# Nanobody variants against ribosomal protein uL24

The target was large ribosomal subunit protein uL24 from Dehalococcoides mccartyi.

Target sequence: MRLKKNDNVLVIAGKDKGKTGKVRYAYPRTDRVLVEGVNMIKRHSRAKGQAKQAGIIEREAPLHVSNLMLLCSKCNKPARIGSRELADGKSVRYCKSCNEVID

Starting nanobody, numbered sequentially: QVQLQESGGGLVQAGGSLRLSCTTSGRTVLVAAMSWFRQAPGEEREFVGAIHVYFPRTYYADSVKGRFTISRDNAKNTFYLQMNSLKTEDTAVYYCAARLATYSDRLGDYNYWGQGTQVTVSS

Predicted structure:
Amino acid sequence: MRLKKNDNVLVIAGKDKGKTGKVRYAYPRTDRVLVEGVNMIKRHSRAKGQAKQAGIIEREAPLHVSNLMLLCSKCNKPARIGSRELADGKSVRYCKSCNEVID
Amino acid sequence: QVQLQESGGGLVQAGGSLRLSCTTSGRTVLVAAMSWFRQAPGEEREFVGAIHVYFPRTYYADSVKGRFTISRDNAKNTFYLQMNSLKTEDTAVYYCAARLATYSDRLGDYNYWGQGTQVTVSS
């Protein structure tokens, strides 16, 4: 998985197609991310302390990265992510559209 | 945040043409849809047209269809409203608006607005 926290993304498929947002959290094991304002679900929340009424809240649910493309802030385009090694052996991500490093 | 600035308003004779610009700044990559609205004196702000930034498709109110064209310059983060065959009824303050989702013709769906630019069409 090449998407990371704080990446800007475009939803390219599913019920939220056309929405944009920032990645809040990444789940590399399952290739899923939480994206601000995207894939909203309702959760039953429990009252805390004294018996206050429990409510329904909205939260982002994990979304598979196949529904997403990176929005590169350097070229302002949806783009695929590449990987390259630096001279010191570290890997960095780059935008395949404009070839700029995005890390 | 996203900031919007309109320009290009002015006085024009009926039958004439005018092009408005809306320049975006800030976190512009997150802008998914851009719309133009207008407000004549004493009236409610009304939808003029819209474009989706990443899945380009344009939408227009019936009153302007065929006369107005929305376009985008990707390199400049600028959206245009080309207004042709202007009528005195087109006199209004024109506002650009932006959102992080697909287009909408509803005022309440937009959280980012410009300050507006005056267009006056004289007979």
């Amino acid at each position: 998985m090449r998407l990371k926290k704080n990446d800007n993304v475009l939803v390219i498929a599913g019920k939220d197609k056309g929405k944009t947002g920032k990645v809040r959290y990444a789940y590399p094991r399952t290739d899923r991310v939480l994206v601000e304002g995207v894939n909203m679900i309702k959760r039953h929340s429990r009252a805390k302390g004294q018996a206050k009424q429990a409510g329904i809240i909205e939260r982002e649910a994990p979304l598979h990265v196949s529904n997403l493309m990176l929005l590169c802030s350097k070229c302002n385009k949806p783009a695929r992510i590449g990987s390259r090694e630096l001279a010191d052996g570290k890997s960095v991500r780059y935008c395949k559209s404009c070839n700029e490093v995005i890390d | 945040q996203v900031q919007l600035q309109e320009s290009g308003g002015g006085l024009v004779q009926a039958g004439g043409s005018l092009r408005l610009s809306c320049t975006t700044s800030g976190r512009t990559v997150l802008v998914a849809a851009m719309s133009w609205f207008r407000q004549a004196p004493g009236e409610e702000r009304e939808f003029v047209g819209a474009i989706h930034v990443y899945f380009p498709r344009t939408y227009y109110a019936d009153s302007v269809k065929g006369r107005f064209t929305i376009s985008r310059d990707n390199a400049k983060n600028t959206f245009y409203l080309q207004m042709n065959s202007l009528k005195t009824e087109d006199t209004a303050v024109y506002y650009c608006a932006a959102r992080l989702a697909t287009y909408s013709d509803r005022l309440g769906d937009y959280n980012y607005w410009g300050q507006g630019t005056q267009v006056t069409v004289s007979s």

Every structure and outcome here was computed, so the comparisons reflect predictions rather than measured affinities.

## Trial 1: L30→Q and Y54→I

In the starting parent, L30 in CDR1 rested against the target's N8, T20 and G21, and Y54 in CDR2 against its L10, T20, L71 and P78. Substituting glutamine and isoleucine brought a large predicted loss. No reliable pose emerged, and either edit could have been responsible.

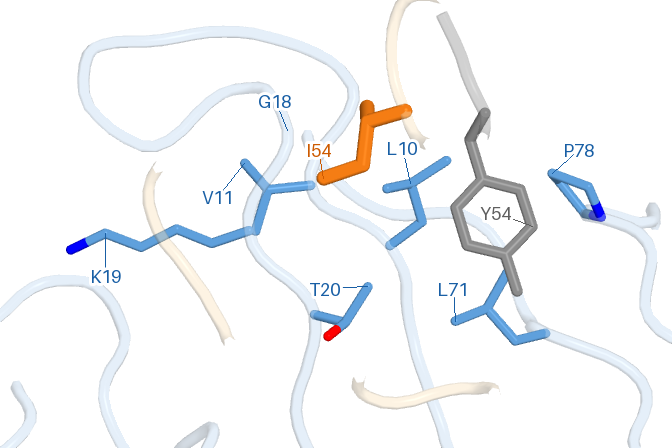
Y54→I on the parent's pose near target L10, T20, L71 and P78, with the old side chain gray, the new orange and the target blue. Only one of the repeated predictions is pictured each time, with dashes for its possible hydrogen bonds; the text follows the consensus of the predictions, so the two can differ.

## Trial 2: L30→S

Serine alone replaced L30, which, besides packing, hydrogen-bonded through its backbone to target T20. Predicted binding was far weaker. The complex became uncertain, perhaps because serine offered too little nonpolar surface.

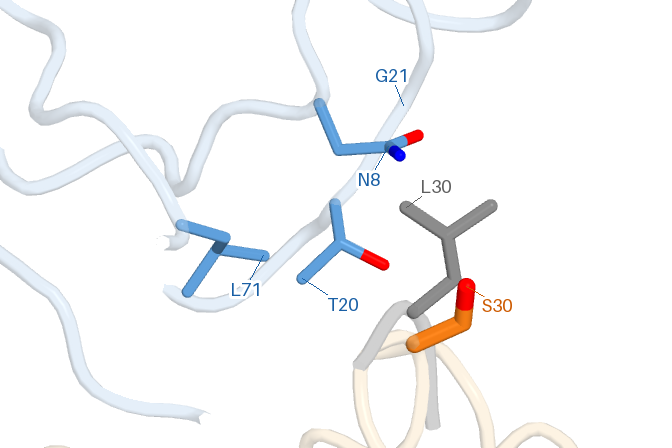
L30→S beside target N8, T20 and G21.

## Trial 3: T28→L and A101→M

T28 in CDR1 only grazed target N76, and A101 in CDR3 grazed target G18 and K19. Enlarging both was predicted to be very damaging. Crowding was one possibility, but there was no dependable pose to check.

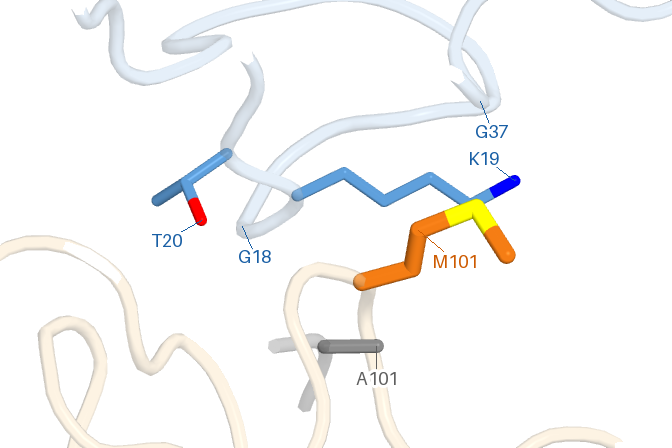
A101→M near target G18, K19 and T20.

## Trial 4: L30→I

Isoleucine replaced its isomer leucine against target N8, T20 and G21. The variant was predicted to bind far more weakly and could not be placed reliably. Isoleucine branches closer to the backbone, so shape probably mattered as well as hydrophobicity.

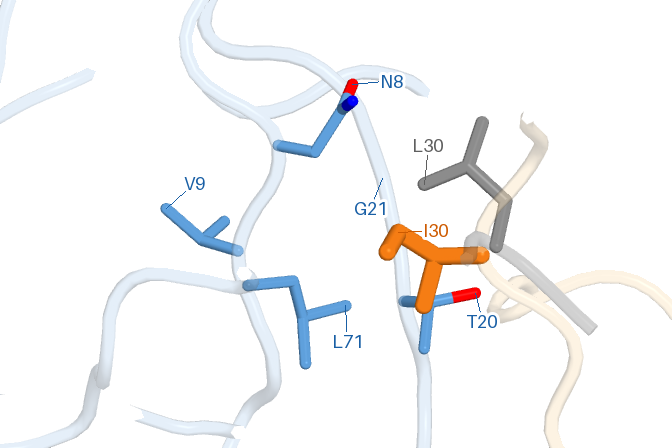
L30→I on the parent's pose, near target N8, T20 and G21.

## Trial 5: V29→F, H52→S and Y54→V

V29 in CDR1 touched target N8 and L71, while H52 in CDR2 leaned on target G18 and hydrogen-bonded to its backbone. Enlarging V29 while shrinking H52 and nearby Y54 gave a large predicted loss. The pose was unresolved; removing two rings may have hollowed out the interface, though no edit was isolated.

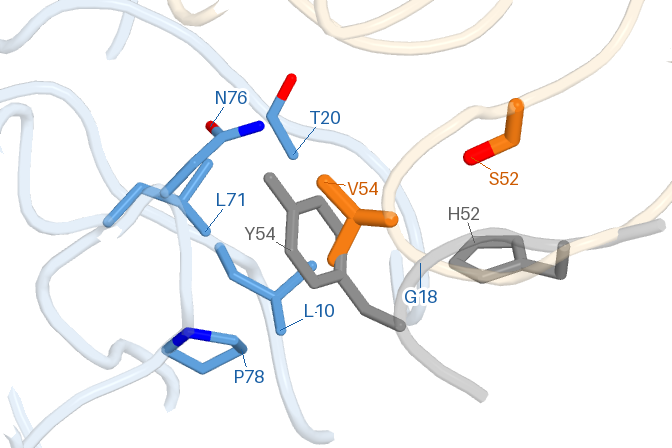
Y54→V and H52→S near target L10, G18, T20 and L71.

## Trial 6: Y54→R and A101→G

Arginine replaced the tyrosine lying across target L10, T20, L71 and P78, and glycine replaced the lightly engaged A101. Predicted binding was much weaker, with no trustworthy pose. A charge may have suited that largely nonpolar patch poorly, or glycine may have loosened CDR3.

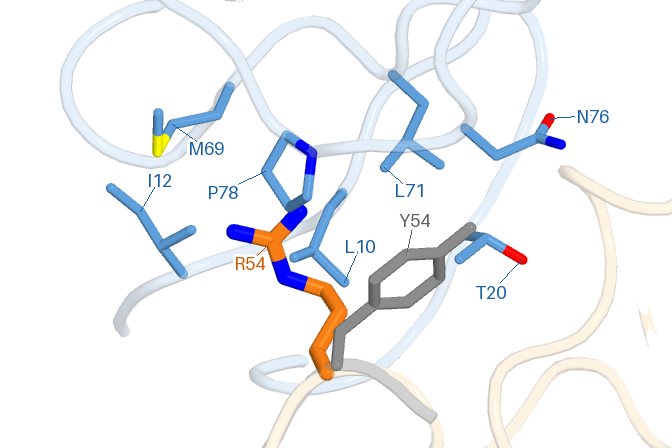
Y54→R on the parent's pose, near target L10, L71 and P78.

## Trial 7: V29→L

V29, against target N8 and L71, was lengthened to leucine. This was a predicted gain, and the variant became the parent. L29 now lay against target S73 and N76, suggesting that the extra reach found a better fit.

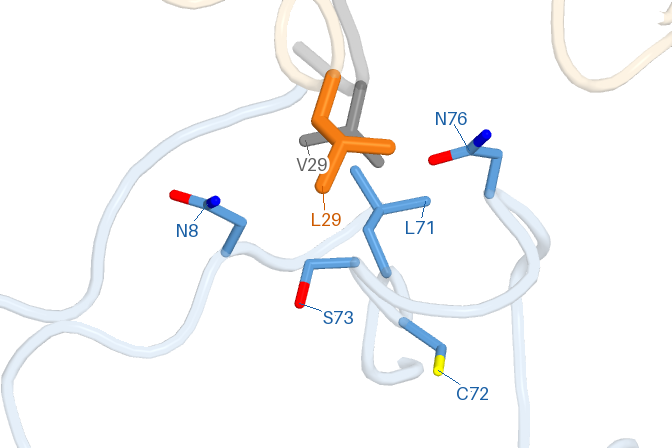
V29→L among target N8, L71, S73 and N76.

## Trial 8: L30→F, L100→D and A101→G

L30 still met target N8, T20 and G21. In CDR3, L100 shared a backbone-to-backbone hydrogen bond with target T20, and A101 touched target K19. Together, the three edits were predicted to be severely damaging. Without a reliable pose, the effects of added bulk, charge and flexibility remained guesses.

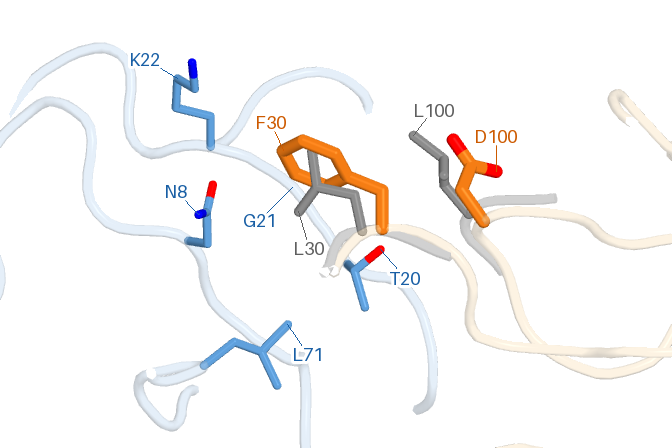
L30→F and L100→D near target N8, T20, G21 and K22.

## Trial 9: L30→E and F55→V

Glutamate replaced L30 beside target T20, and valine replaced F55, a CDR2 residue covering target L10, I12, K17 and G18. A large predicted loss followed, leaving the binding geometry uncertain. Burying a charge and removing a ring could each have contributed.

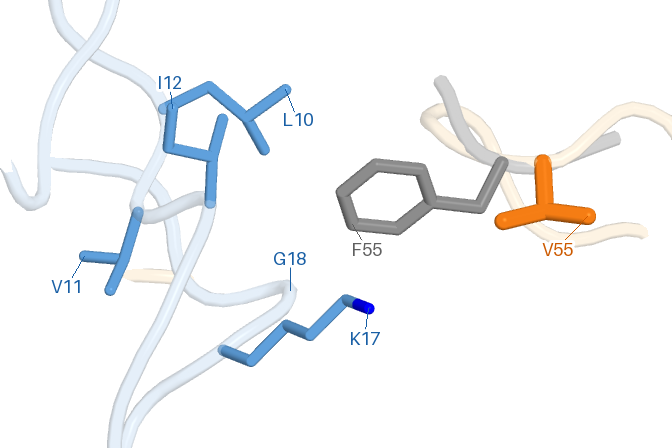
F55→V on the parent's pose, near target L10, I12, K17 and G18.

## Trial 10: L30→S

Serine again replaced the leucine against target N8, T20 and G21, now with L29 next door. This variant was predicted to bind much more weakly and had no convincing pose. The longer neighbor apparently could not stand in for L30.

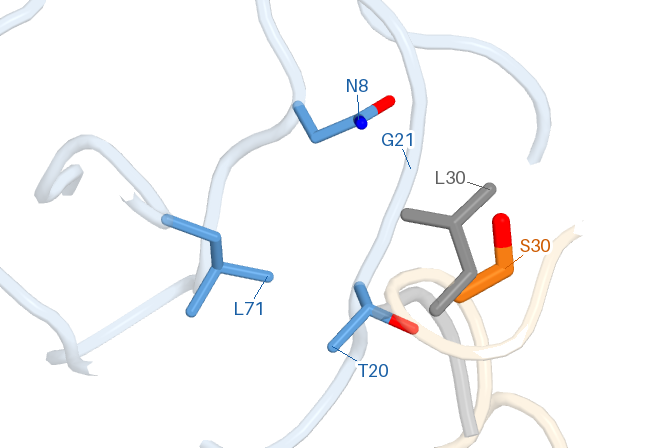
L30→S on the parent's pose, beside target N8, T20 and G21.

## Trial 11: R27→I, L29→A and A32→F

Within CDR1, R27 formed a salt bridge with target E36 while sitting near the like-charged target K22. L29 contacted target S73 and N76, and A32 brushed target G18 and T20. With all three replaced, predicted binding was far weaker. No clear pose remained; lost charge pairing, reduced packing and crowding were all plausible causes.

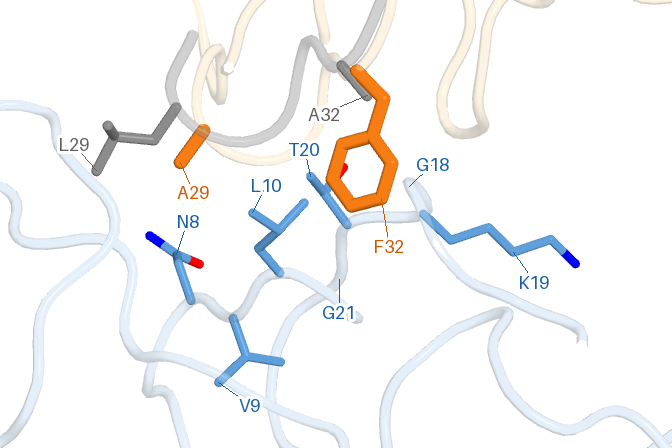
L29→A and A32→F on the parent's pose, near target N8, G18 and T20.

## Trial 12: P56→G and L100→N

P56 in CDR2 had no consistent target contact, and L100 bonded to the backbone of target T20. The pair of edits was predicted to be advantageous, and both were carried forward.

G56 stayed out of steady contact, while N100 kept the bond and made another from its backbone to target T20. Elsewhere, binder L29 picked up target N8, binder T102 hydrogen-bonded to the backbone of target K17, and binder F55 lost target I12. Either edit may have helped the loops settle.

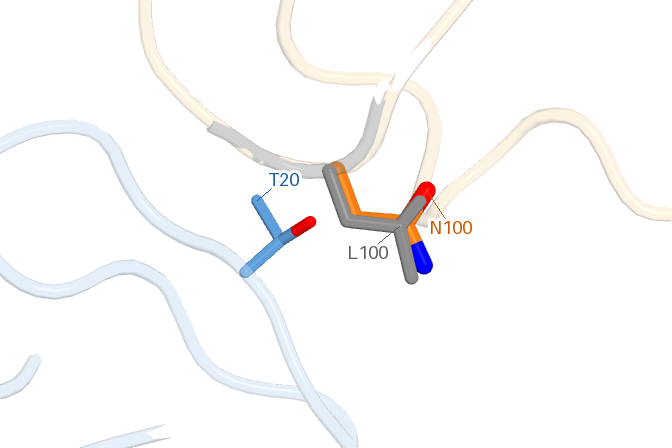
L100→N beside target T20.

## Trial 13: F55→I

The ring of F55 now covered target L10, K17 and G18. Exchanging it for isoleucine caused a large predicted loss. I55 merely brushed target L10, and binder L29 left target L71, S73 and N76 for T20, although binder R27 gained a salt bridge to target E36. The broad ring probably helped seat the whole interface.

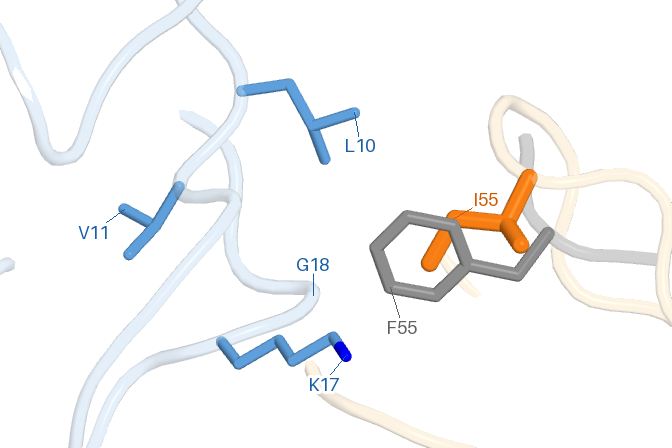
F55→I near target L10, K17 and G18.

## Trial 14: L30→I

Isoleucine was tried in the current parent, where L30 still touched target N8, T20 and G21. Predicted binding was weaker. I30 only skimmed target T20 and lost its backbone hydrogen bond, while binder R27 and L29 rearranged as in the previous trial. Branching near the backbone again seemed a poor fit.

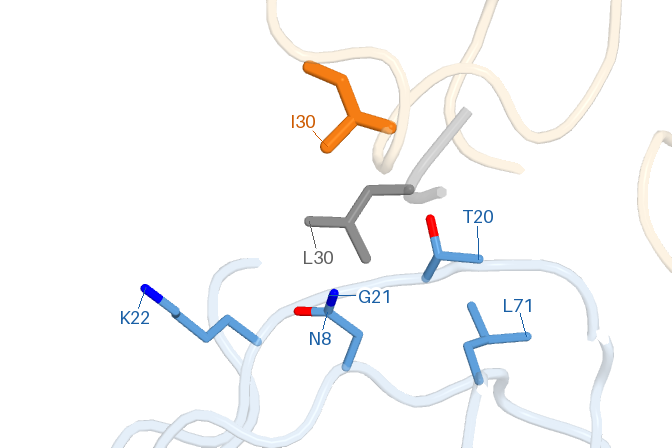
L30→I near target N8, T20 and G21.

## Trial 15: A33→T, M34→I and N111→S

A33 and M34 in CDR1 and N111 in CDR3 had no lasting contact with the target. The triple variant was predicted to bind more tightly and became the parent. The new residues made no steady contact either, and binder T102 lost its bond to target K17, so the contacts did not explain the gain.

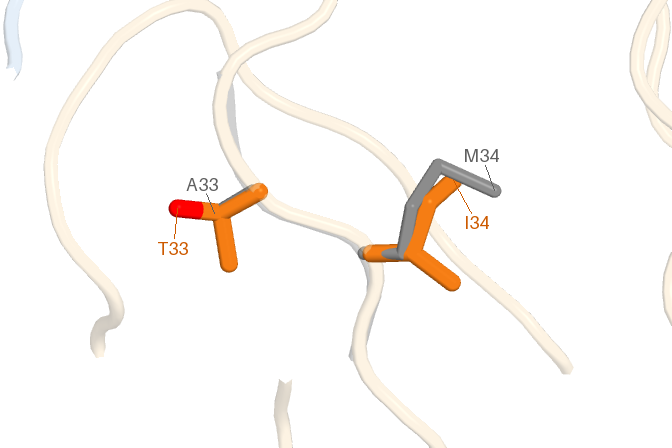
A33→T and M34→I, with no target residue close enough to draw.

## Trial 16: Y54→F

This edit removed only the hydroxyl from the ring against target L10, T20, L71 and P78. It was predicted to be damaging. F54 kept the same partners, so the hydroxyl seemed to matter in a way the contacts did not reveal.

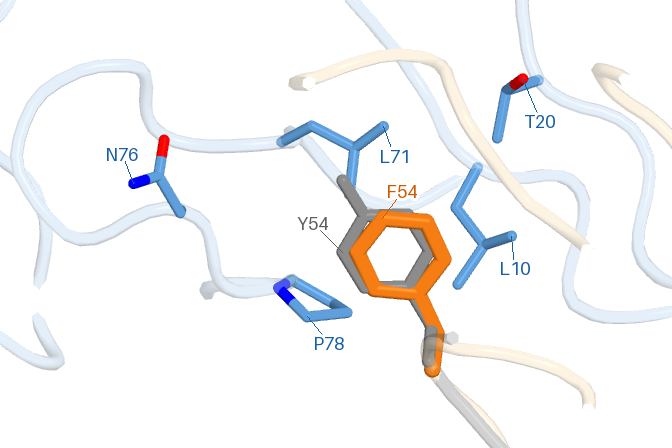
Y54→F against target L10, T20, L71 and P78.

## Trial 17: L29→Y and N100→E

L29 sat among target N8, L71, S73 and N76, and N100 held target T20 through backbone hydrogen bonds. Tyrosine and glutamate together produced a large predicted loss.

The pose shifted. Y29 lost target L71 but gained a backbone hydrogen bond to target N76, E100 made no stable contact, and binder L30 let go of target N8 and T20. Binder F55 regained target I12. Either the bulkier ring or the new charge may have pulled the loops away from target T20.

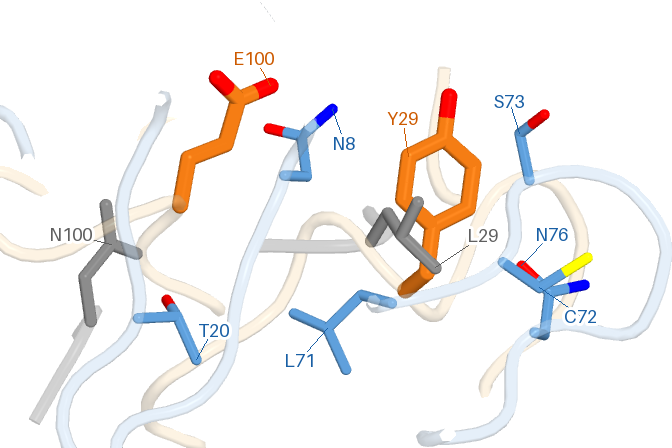
L29→Y and N100→E near target N8, T20, L71, S73 and N76.

## The best design overall

The trial 15 variant ranked highest, a large predicted gain over the start. It carried V29→L, A33→T, M34→I, P56→G, L100→N and N111→S.

Its sequence: QVQLQESGGGLVQAGGSLRLSCTTSGRTLLVATISWFRQAPGEEREFVGAIHVYFGRTYYADSVKGRFTISRDNAKNTFYLQMNSLKTEDTAVYYCAARNATYSDRLGDYSYWGQGTQVTVSS

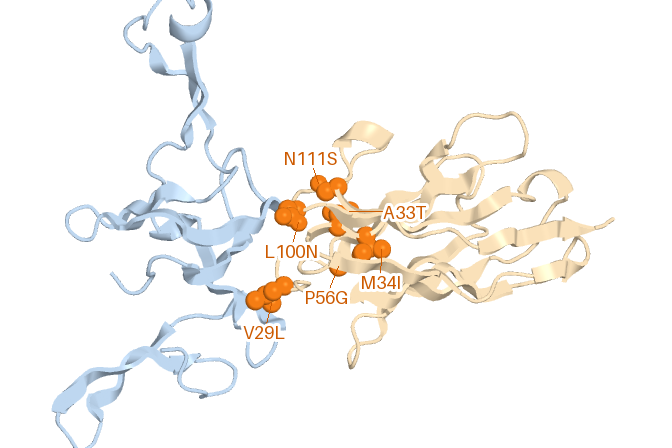
The final complex, with the target pale blue, the binder pale orange and side chains differing from the start as orange spheres.

## What this target wants from a binder

The predictions favored a binder gripping the target strand around G18 to G21. Binder L30 and N100 hydrogen-bonded through their backbones to target T20, while binder H52 bonded to the backbone of target G18. Binder A101 and T102 added packing against target K19 and G18, respectively.

Around those bonds, the predictions favored closely fitting side chains: leucine at 29 reaching target S73 and N76, leucine at 30, tyrosine at 54 over target L10, L71 and P78, and phenylalanine at 55 against target L10, K17 and G18. Binder T33, I34, G56, N100 and S111 were favored only in combination.

Single edits argued against serine or isoleucine at 30, phenylalanine at 54 and isoleucine at 55. Acidic residues at 30 or 100 were also suspect, though tested only alongside other edits. At 30 and 54, even a close chemical relative weakened predicted binding.